The target is a PIN domain-containing protein.

Target sequence: MTTYIFDACALIIFLQQEEGFEKAVEILQNPNNIVLMHAVTVGEVYYDALKKSEKYAELVLSNMEELPIIVRWDIDKQLLEIIGKYKVKFKMSYADSYVLAMAEINNAMVVSTDHHEFDAVEKNTELQFFWLR

Starting binder sequence: MEKLKPDLKDFTKEDVRAIYEEYKSANSDDPSESIFELMSFIRKALKKSGKDVSNRDAIRKLIRILFSFLKE

Computed backbone of the complex, before any changes:
């Protein structure tokens, strides 16, 4: 039983069938896997979709429940503290800090392609990563 | 009273293929094609025919089947 946190790029790869799609499908189709995303990360996917059209962005947001992904909408004090830790230590975007905080709290692997942001995290923390490419 | 099996039936790969081919026929070369649009269309059609599409295992099965078609 493995818990995964999808980065925004991971969900986009699945939705658009980009390079890495097969690995994303392998994670999503396995009933022994738990896949989580924070709503802030879904918001990044929504924002990216808005660049294409309002219609596509609405489709993304209204159909998240059609995916085997559990979306967490809550922010508590613990989450804020861990987010802040990653934000400051690695000087990364606030949204990426949610991904790392979610992974820490849930003892989960981060699913991503963003080596530029996350390679230093992988080397300098105990967080684990599943790279789609 | 029908909590567990209120006439909802499992769908098969052939159920999905029939619907997938219908979708492709009706939406050939649609530039806005995404996995959401395809999955939403198929789940609606399956539900209409009395199939169970509401739980996570059914969604995972659908993803597995669709992936096999996309690899063809």
């Amino acid at each position: 039983m493995t818990t995964y946190i999808f980065d925004a790029c991971a969900l986009i790869i699945f939705l658009q069938q980009e390079e890495g799609f097969e690995k994303a499908v392998e994670i999503l189709q396995n009933p022994n896997n738990i896949v989580l995303m924070h709503a802030v990360t879904v918001g990044e996917v929504y924002y990216d979709a808005l660049k294409k059209s309002e219609k596509y962005a609405e489709l993304v947001l209204s159909n998240m429940e059609e995916l085997p992904i559990i979306v967490r909408w809550d922010i508590d004090k613990q989450l804020l503290e861990i987010i802040g830790k990653y934000k400051v230590k690695f000087k990364m975007s606030y949204a990426d800090s949610y991904v790392l905080a979610m992974a820490e709290i849930n003892n989960a692997m981060v699913v991503s392609t963003d080596h530029h942001e996350f390679d230093a995290v992988e080397k300098n923390t105990e967080l684990q990563f599943f790279w789609l490419r | 009273m029908e909590k567990l099996k209120p006439d909802l039936k499992d769908f098969t790969k052939e159920d999905v293929r029939a619907i997938y081919e219908e979708y492709k026929s009706a939406n050939s070369d649609d530039p806005s094609e995404s996995i959401f649009e395809l999955m939403s269309f198929i789940r609606k059609a399956l539900k209409k025919s009395g199939k169970d599409v509401s739980n996570r295992d059914a969604i995972r099965k659908l993803i597995r089947i669709l992936f096999s078609f996309l690899k063809e």

Every structure and outcome here is computed, and none rests on a binding measurement.

Problem: What does p.Ser40Asp/p.Ile59Lys, in helices 2 and 3, do for the starting binder?

Solution: The modelled interface improves, making this the incumbent, the best design so far. The start has no reliable placement; now Asp40 rests on the target's Leu59, and Lys59 on its Glu66. A positive side chain plausibly suits that acidic neighbor, though neither change is tested alone.

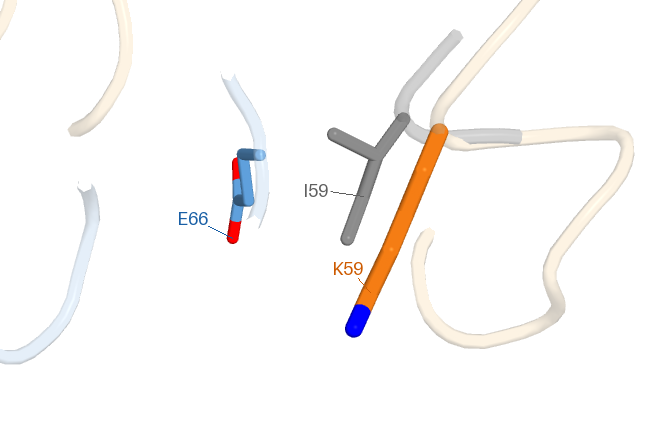
The change p.Ile59Lys near the target's Glu66, with the old binder laid onto the new pose, the old side chain gray, the new orange and target residues blue. Throughout, dashed lines are the polar contacts of just the one model drawn; the text follows the consensus of the predictions, so the two can differ.

Problem: How does p.Ile63Phe, in helix 3, compare with the incumbent?

Solution: It is less likely to bind, by the model, and is dropped. Ile63 lies against the target's Leu67, whereas the variant cannot be placed with confidence. Both side chains are hydrophobic, so the ring's size or shape may be the trouble.

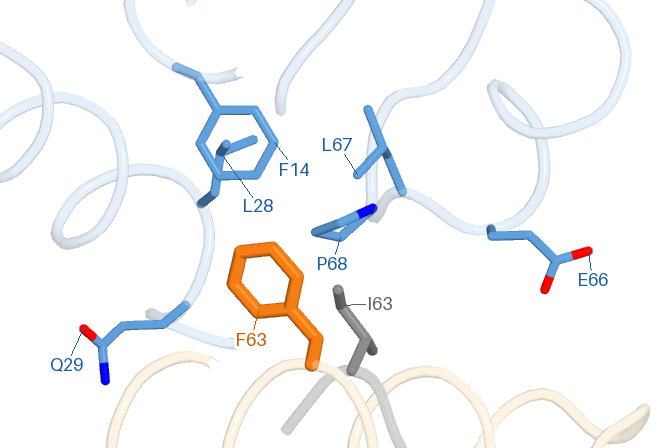
The change p.Ile63Phe by the target's Phe14, Leu67 and Pro68.

Problem: What follows from two tyrosines in helix 3, p.Phe67Tyr/p.Lys71Tyr?

Solution: The modelled interface deteriorates, so the incumbent stays. Phe67 covers a mostly nonpolar target patch of Phe14, Val25, Leu28, Gln29 and Pro68, while Lys71 meets Val25 and Gln29. The variant has no dependable pose. Burying a hydroxyl could be costly, but either tyrosine might be responsible.

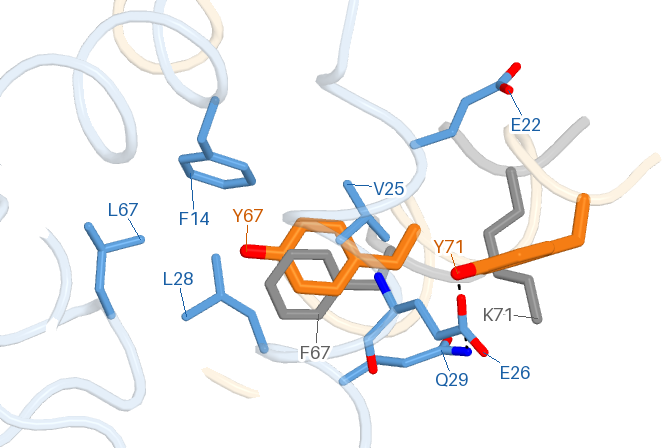
The changes p.Phe67Tyr/p.Lys71Tyr near the target's Phe14, Val25, Leu28 and Gln29.

Problem: Consider p.Pro31Ile/p.Ile35Phe, in a loop and helix 2. How does it fare?

Solution: This is expected to be a stronger binder and is kept. Residue 31 makes no lasting target contact in either form. Residue 35 retains the target's Phe14 and Leu15, including a backbone hydrogen bond to Leu15, and trades Gln17 and Phe21 for Leu67. A ring may fill this hydrophobic spot better. Elsewhere, the binder's Glu37, Met39 and Lys71 gain contacts, while its Leu70 loses one.

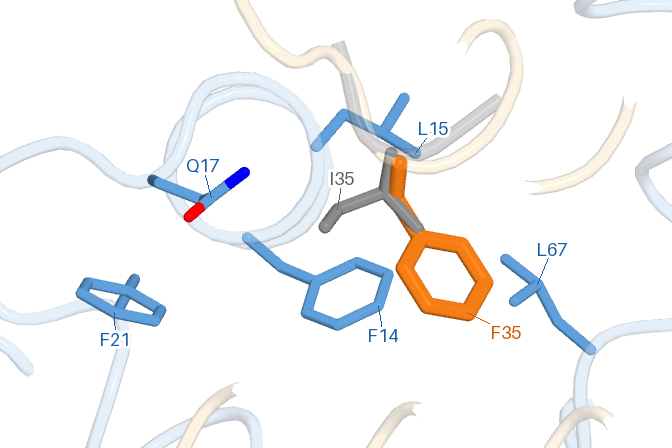
The change p.Ile35Phe among the target's Phe14, Leu15, Phe21 and Leu67.

Problem: What happens with p.Met39Asp in helix 2?

Solution: The design is far inferior by the score and is discarded. Met39 leans on the target's Asn63 and Glu66; with aspartate, no convincing pose emerges. A short, negative side chain probably gives up packing while repelling Glu66.

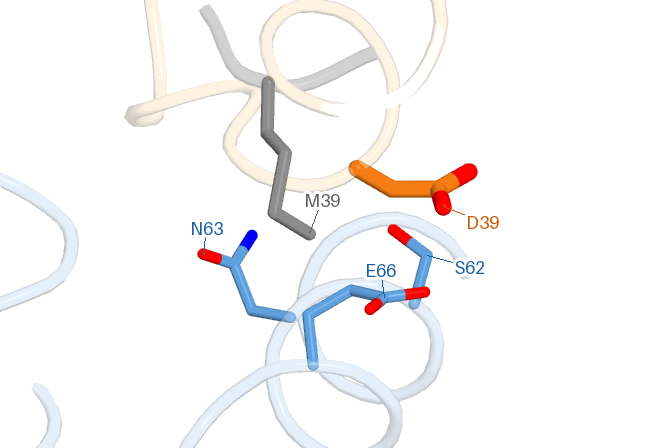
The change p.Met39Asp beside the target's Ser62, Asn63 and Glu66.

Problem: And p.Phe36Trp, in the same helix?

Solution: The model finds it much less likely to bind, and the incumbent stands. Phe36 nestles among the target's Leu15, Leu59, Val60, Asn63, Met64 and Leu67. Tryptophan leaves the placement uncertain, suggesting that this enclosed site cannot take a larger ring.

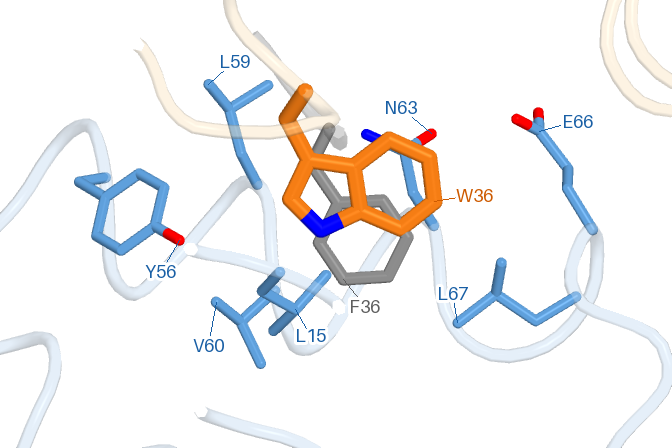
The change p.Phe36Trp among the target's Leu15, Leu59, Val60 and Asn63.

Problem: Where does p.Glu37Arg/p.Phe67Trp, spanning helices 2 and 3, leave the design?

Solution: It is expected to be a weaker binder and is set aside. Glu37 touches the target's Tyr56 and Leu59, but Arg37 finds no steady partner. The pose shifts, and Trp67 lies on the target's Phe21, Glu22 and Val25, away from Phe14, Leu28, Gln29 and Pro68. The binder's Phe35 and Arg56 gain contacts, but hydrogen bonds from its Ser34 to Tyr56 and its Phe35 to Leu15 disappear, perhaps outweighing those gains.

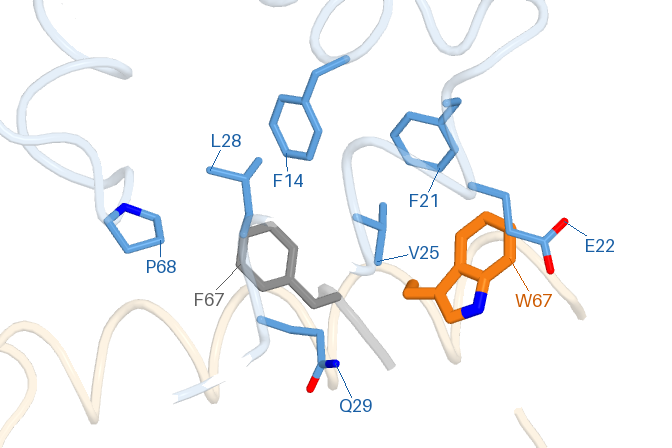
The change p.Phe67Trp near the target's Phe14, Phe21, Glu22 and Val25.

Problem: What comes of a tryptophan in each of those helices, p.Glu37Trp/p.Ile63Trp?

Solution: The modelled interface deteriorates sharply, and neither is kept. Glu37 sits on the target's Tyr56 and Leu59, and Ile63 only grazes its Glu66 and Pro68, yet the variant has no trustworthy pose. Trouble with bulk at 63 would agree with the phenylalanine step, although Trp37 may contribute.

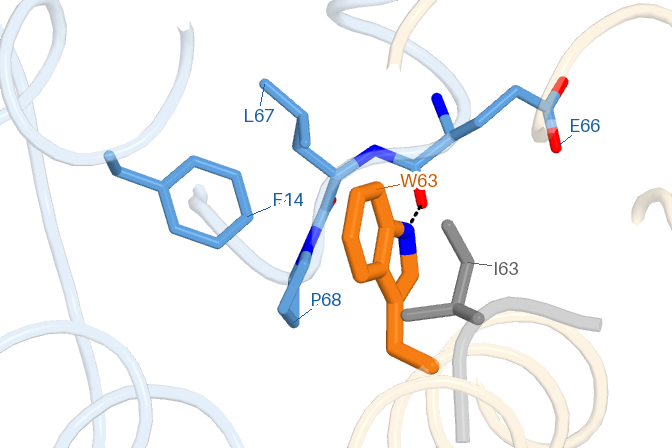
The change p.Ile63Trp near the target's Phe14, Glu66, Leu67 and Pro68.

Problem: How does p.Ser34Lys/p.Phe36Ala, in helix 2 and the loop before it, perform?

Solution: It is superior by the score and becomes the incumbent. Ser34 hydrogen-bonds to the target's Tyr56, whereas Lys34 merely brushes Leu15, Gln16 and Gln17. Ala36 gives up much of the ring's packing but still touches the target's Leu15 and Leu59, and its backbone now hydrogen-bonds to Leu15 and Asn63. As the pose shifts, the binder's Phe35 exchanges Leu15 and Leu67 packing for Gln17 and Phe21, and its Asp40 hydrogen-bonds to Ser62. A small residue may let the backbone approach more closely, though this step does not isolate alanine.

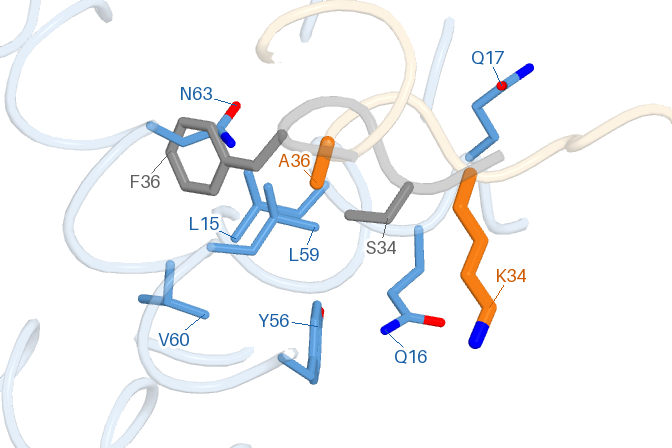
The changes p.Ser34Lys/p.Phe36Ala near the target's Leu15, Gln16, Tyr56 and Asn63.

Problem: Back at position 39, what does p.Met39Phe do?

Solution: By the model, binding becomes more likely, and the change is carried forward. Met39 now only skims the target's Asn63, Glu66 and Leu67, while Phe39 settles against Glu66 and Leu67. A broad, uncharged ring seems to supply the packing that aspartate could not.

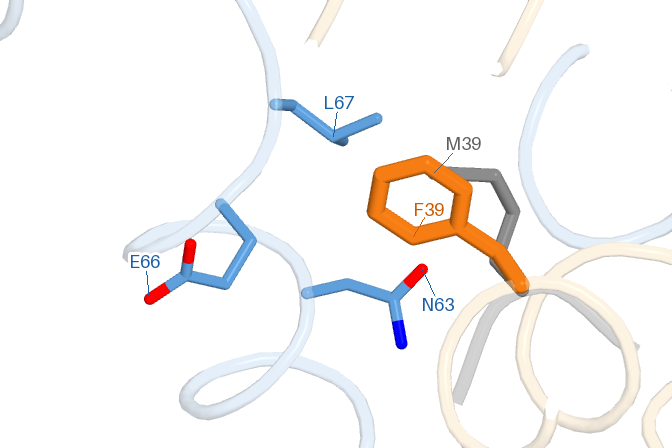
The change p.Met39Phe beside the target's Asn63, Glu66 and Leu67.

Problem: What is the effect of p.Arg64Val in helix 3?

Solution: The score is about level, so the incumbent remains. Arg64 hydrogen-bonds to the target's Gln29, including its backbone; valine keeps only the packing there. Those bonds apparently add little, perhaps because water can replace them.

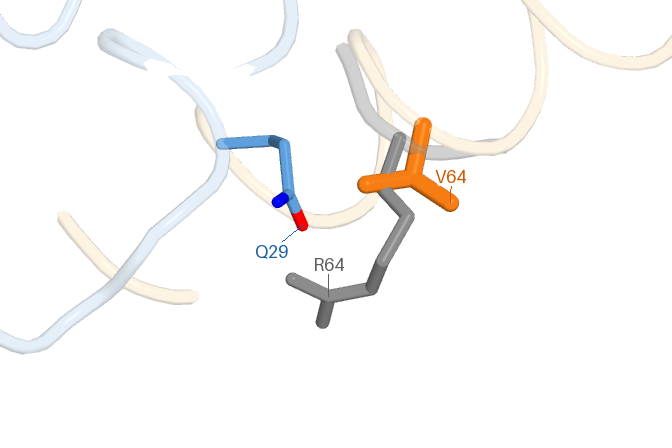
The change p.Arg64Val beside the target's Gln29.

Problem: How do two loop changes, p.Lys9Pro/p.Glu33Ala, turn out?

Solution: The modelled interface improves, and both are adopted. Residue 9 has no regular target contact before or after. Glu33 touches the target's Tyr56 and Leu59, Ala33 only Tyr56, and the binder's Lys59 loses a hydrogen bond to the target's Glu65 backbone. The contacts do not explain the gain; proline might stiffen its loop, or removing a charge beside nonpolar residues might help.

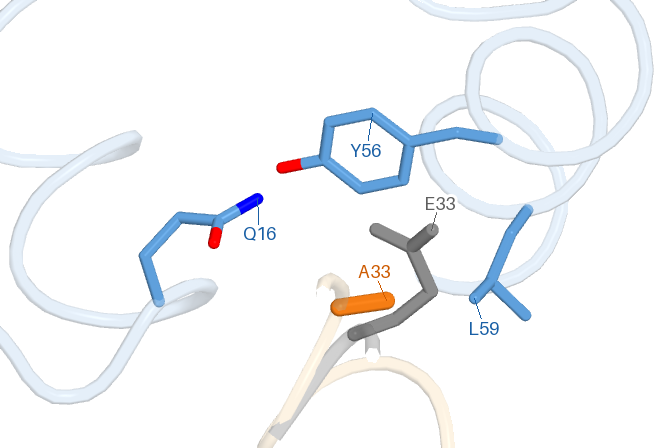
The change p.Glu33Ala near the target's Gln16, Tyr56 and Leu59.

Problem: What does p.Phe67Tyr do by itself in the present incumbent?

Solution: Predicted binding is essentially unchanged, and phenylalanine stays. Either ring lies on the target's Phe21, Glu22 and Val25, a site that evidently tolerates a hydroxyl. Since residue 67 faced a different patch in the double-tyrosine step, this does not settle which change hurt there.

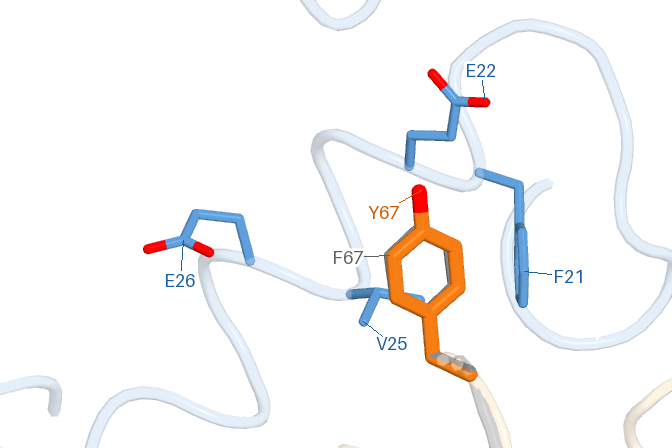
The change p.Phe67Tyr against the target's Phe21, Glu22 and Val25.

Problem: What about p.Arg60Ser, also in helix 3?

Solution: It is about as likely to bind, by the model, and is not adopted. Arg60 touches the target's Gln29, Pro31 and Pro68 and hydrogen-bonds to the Asn33 backbone. Serine keeps Gln29 and Pro31 and bonds to the Leu28 backbone instead, which may offset lost contacts here and at binder residues 33, 34 and 56.

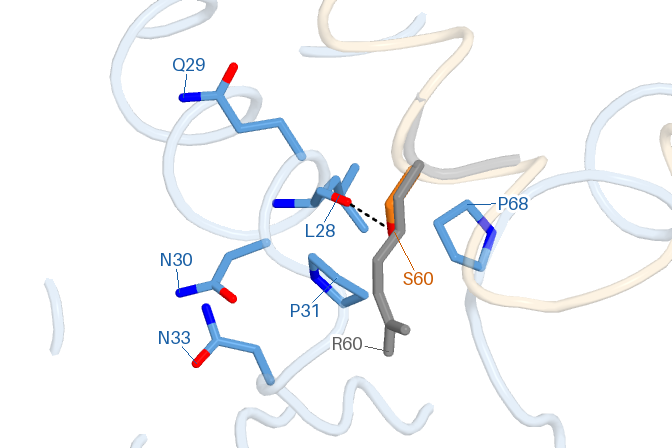
The change p.Arg60Ser near the target's Leu28, Gln29, Pro31 and Asn33.

Problem: What results from p.Asp10Pro/p.Arg43Asn, in a loop and helix 2?

Solution: The pair is expected to give a stronger binder and enters the incumbent. Neither residue at 10 engages the target steadily. Arg43 forms a salt bridge with the target's Glu66, while Asn43 simply rests against it, but the binder's Lys47 and Lys59 now both bridge to Glu66. The shorter side chain may make room for the lysines, though the proline could also matter.

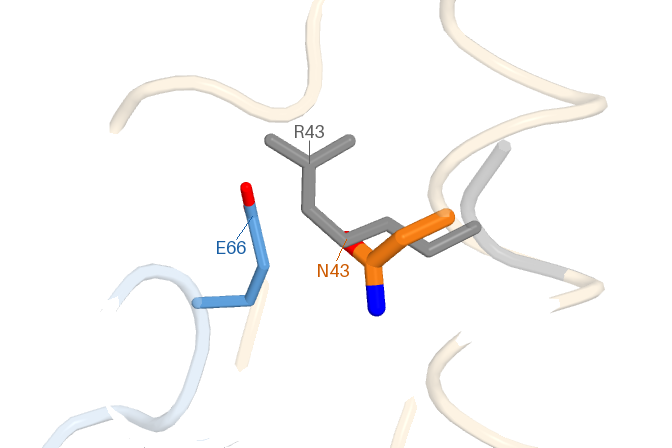
The change p.Arg43Asn beside the target's Glu66.

Problem: How does the design respond to p.Phe39Thr/p.Arg60Asn, in helices 2 and 3?

Solution: It is markedly inferior by the score and is rejected. The pose is different: Thr39 scarcely reaches the target's Glu66 and loses Leu67, and Asn60 holds none of arginine's contacts around Gln29 and Pro31. Because serine is tolerated at 60, losing the ring at 39 is the likelier cause, but asparagine is not tested alone.

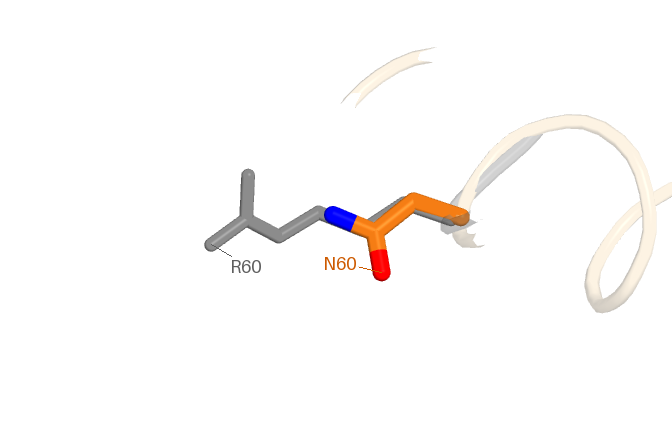
The change p.Arg60Asn, with the old binder laid onto the new pose and no target residue near enough to draw.

Problem: What does p.Phe35His/p.Arg56Leu, again in helices 2 and 3, bring?

Solution: A much weaker binder is expected, so the incumbent holds. Phe35 contacts the target's Phe14, Gln17 and Phe21, with backbone hydrogen bonds to Leu15 and Gln17, and Arg56 lies along the target's Pro68 and Ile70. The variant cannot be reliably positioned. Polar histidine may suit the aromatic patch poorly, or leucine may lack arginine's reach.

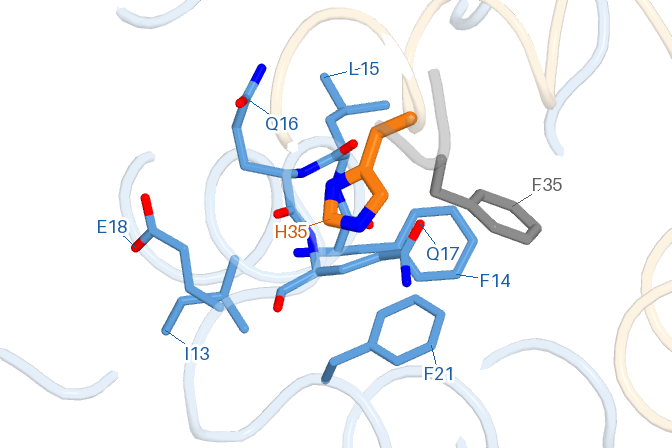
The change p.Phe35His near the target's Phe14, Leu15, Gln17 and Phe21, with the variant laid onto the earlier design's pose.

The best design overall is the incumbent established by p.Asp10Pro/p.Arg43Asn. It is far superior to the start by the score, and its predicted interface is confident.

Final binder sequence: MEKLKPDLPPFTKEDVRAIYEEYKSANSDDISAKFAELFDFINKALKKSGKDVSNRDAKRKLIRILFSFLKE

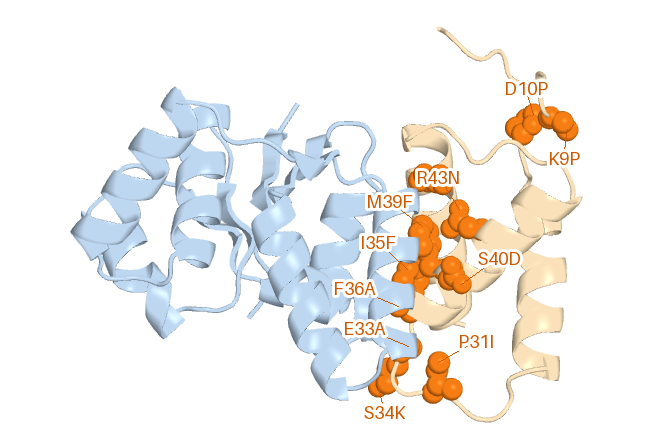
The whole final complex, with the target pale blue, the binder pale orange and side chains that differ from the start as orange spheres.

The predictions favor a binder that presents helices 2 and 3 to this target. In helix 2, they favor phenylalanine at 35 against the target's Phe14 and Phe21, a small residue at 36, and backbone hydrogen bonds from both to Leu15. A nonpolar ring at 39 covers the target's Glu66 and Leu67, the clearest gain from a single change, and Asp40 bonds to its Ser62. Lysines at 47 and 59, alongside a shorter neutral residue at 43, complement the target's Glu66.

In helix 3, the favored design keeps Arg56 on the target's Pro68 and Ile70, isoleucine at 63 by its Phe14 and Pro68, and phenylalanine or tyrosine at 67 on its Phe21 and Val25. The arginines at 60 and 64, facing the target's Gln29, appear individually replaceable by serine and valine, respectively.

The predictions disfavor an acid at 39, tryptophan at 36 and an aromatic ring at 63. On the weaker evidence of paired changes, they also argue against threonine at 39 and histidine at 35.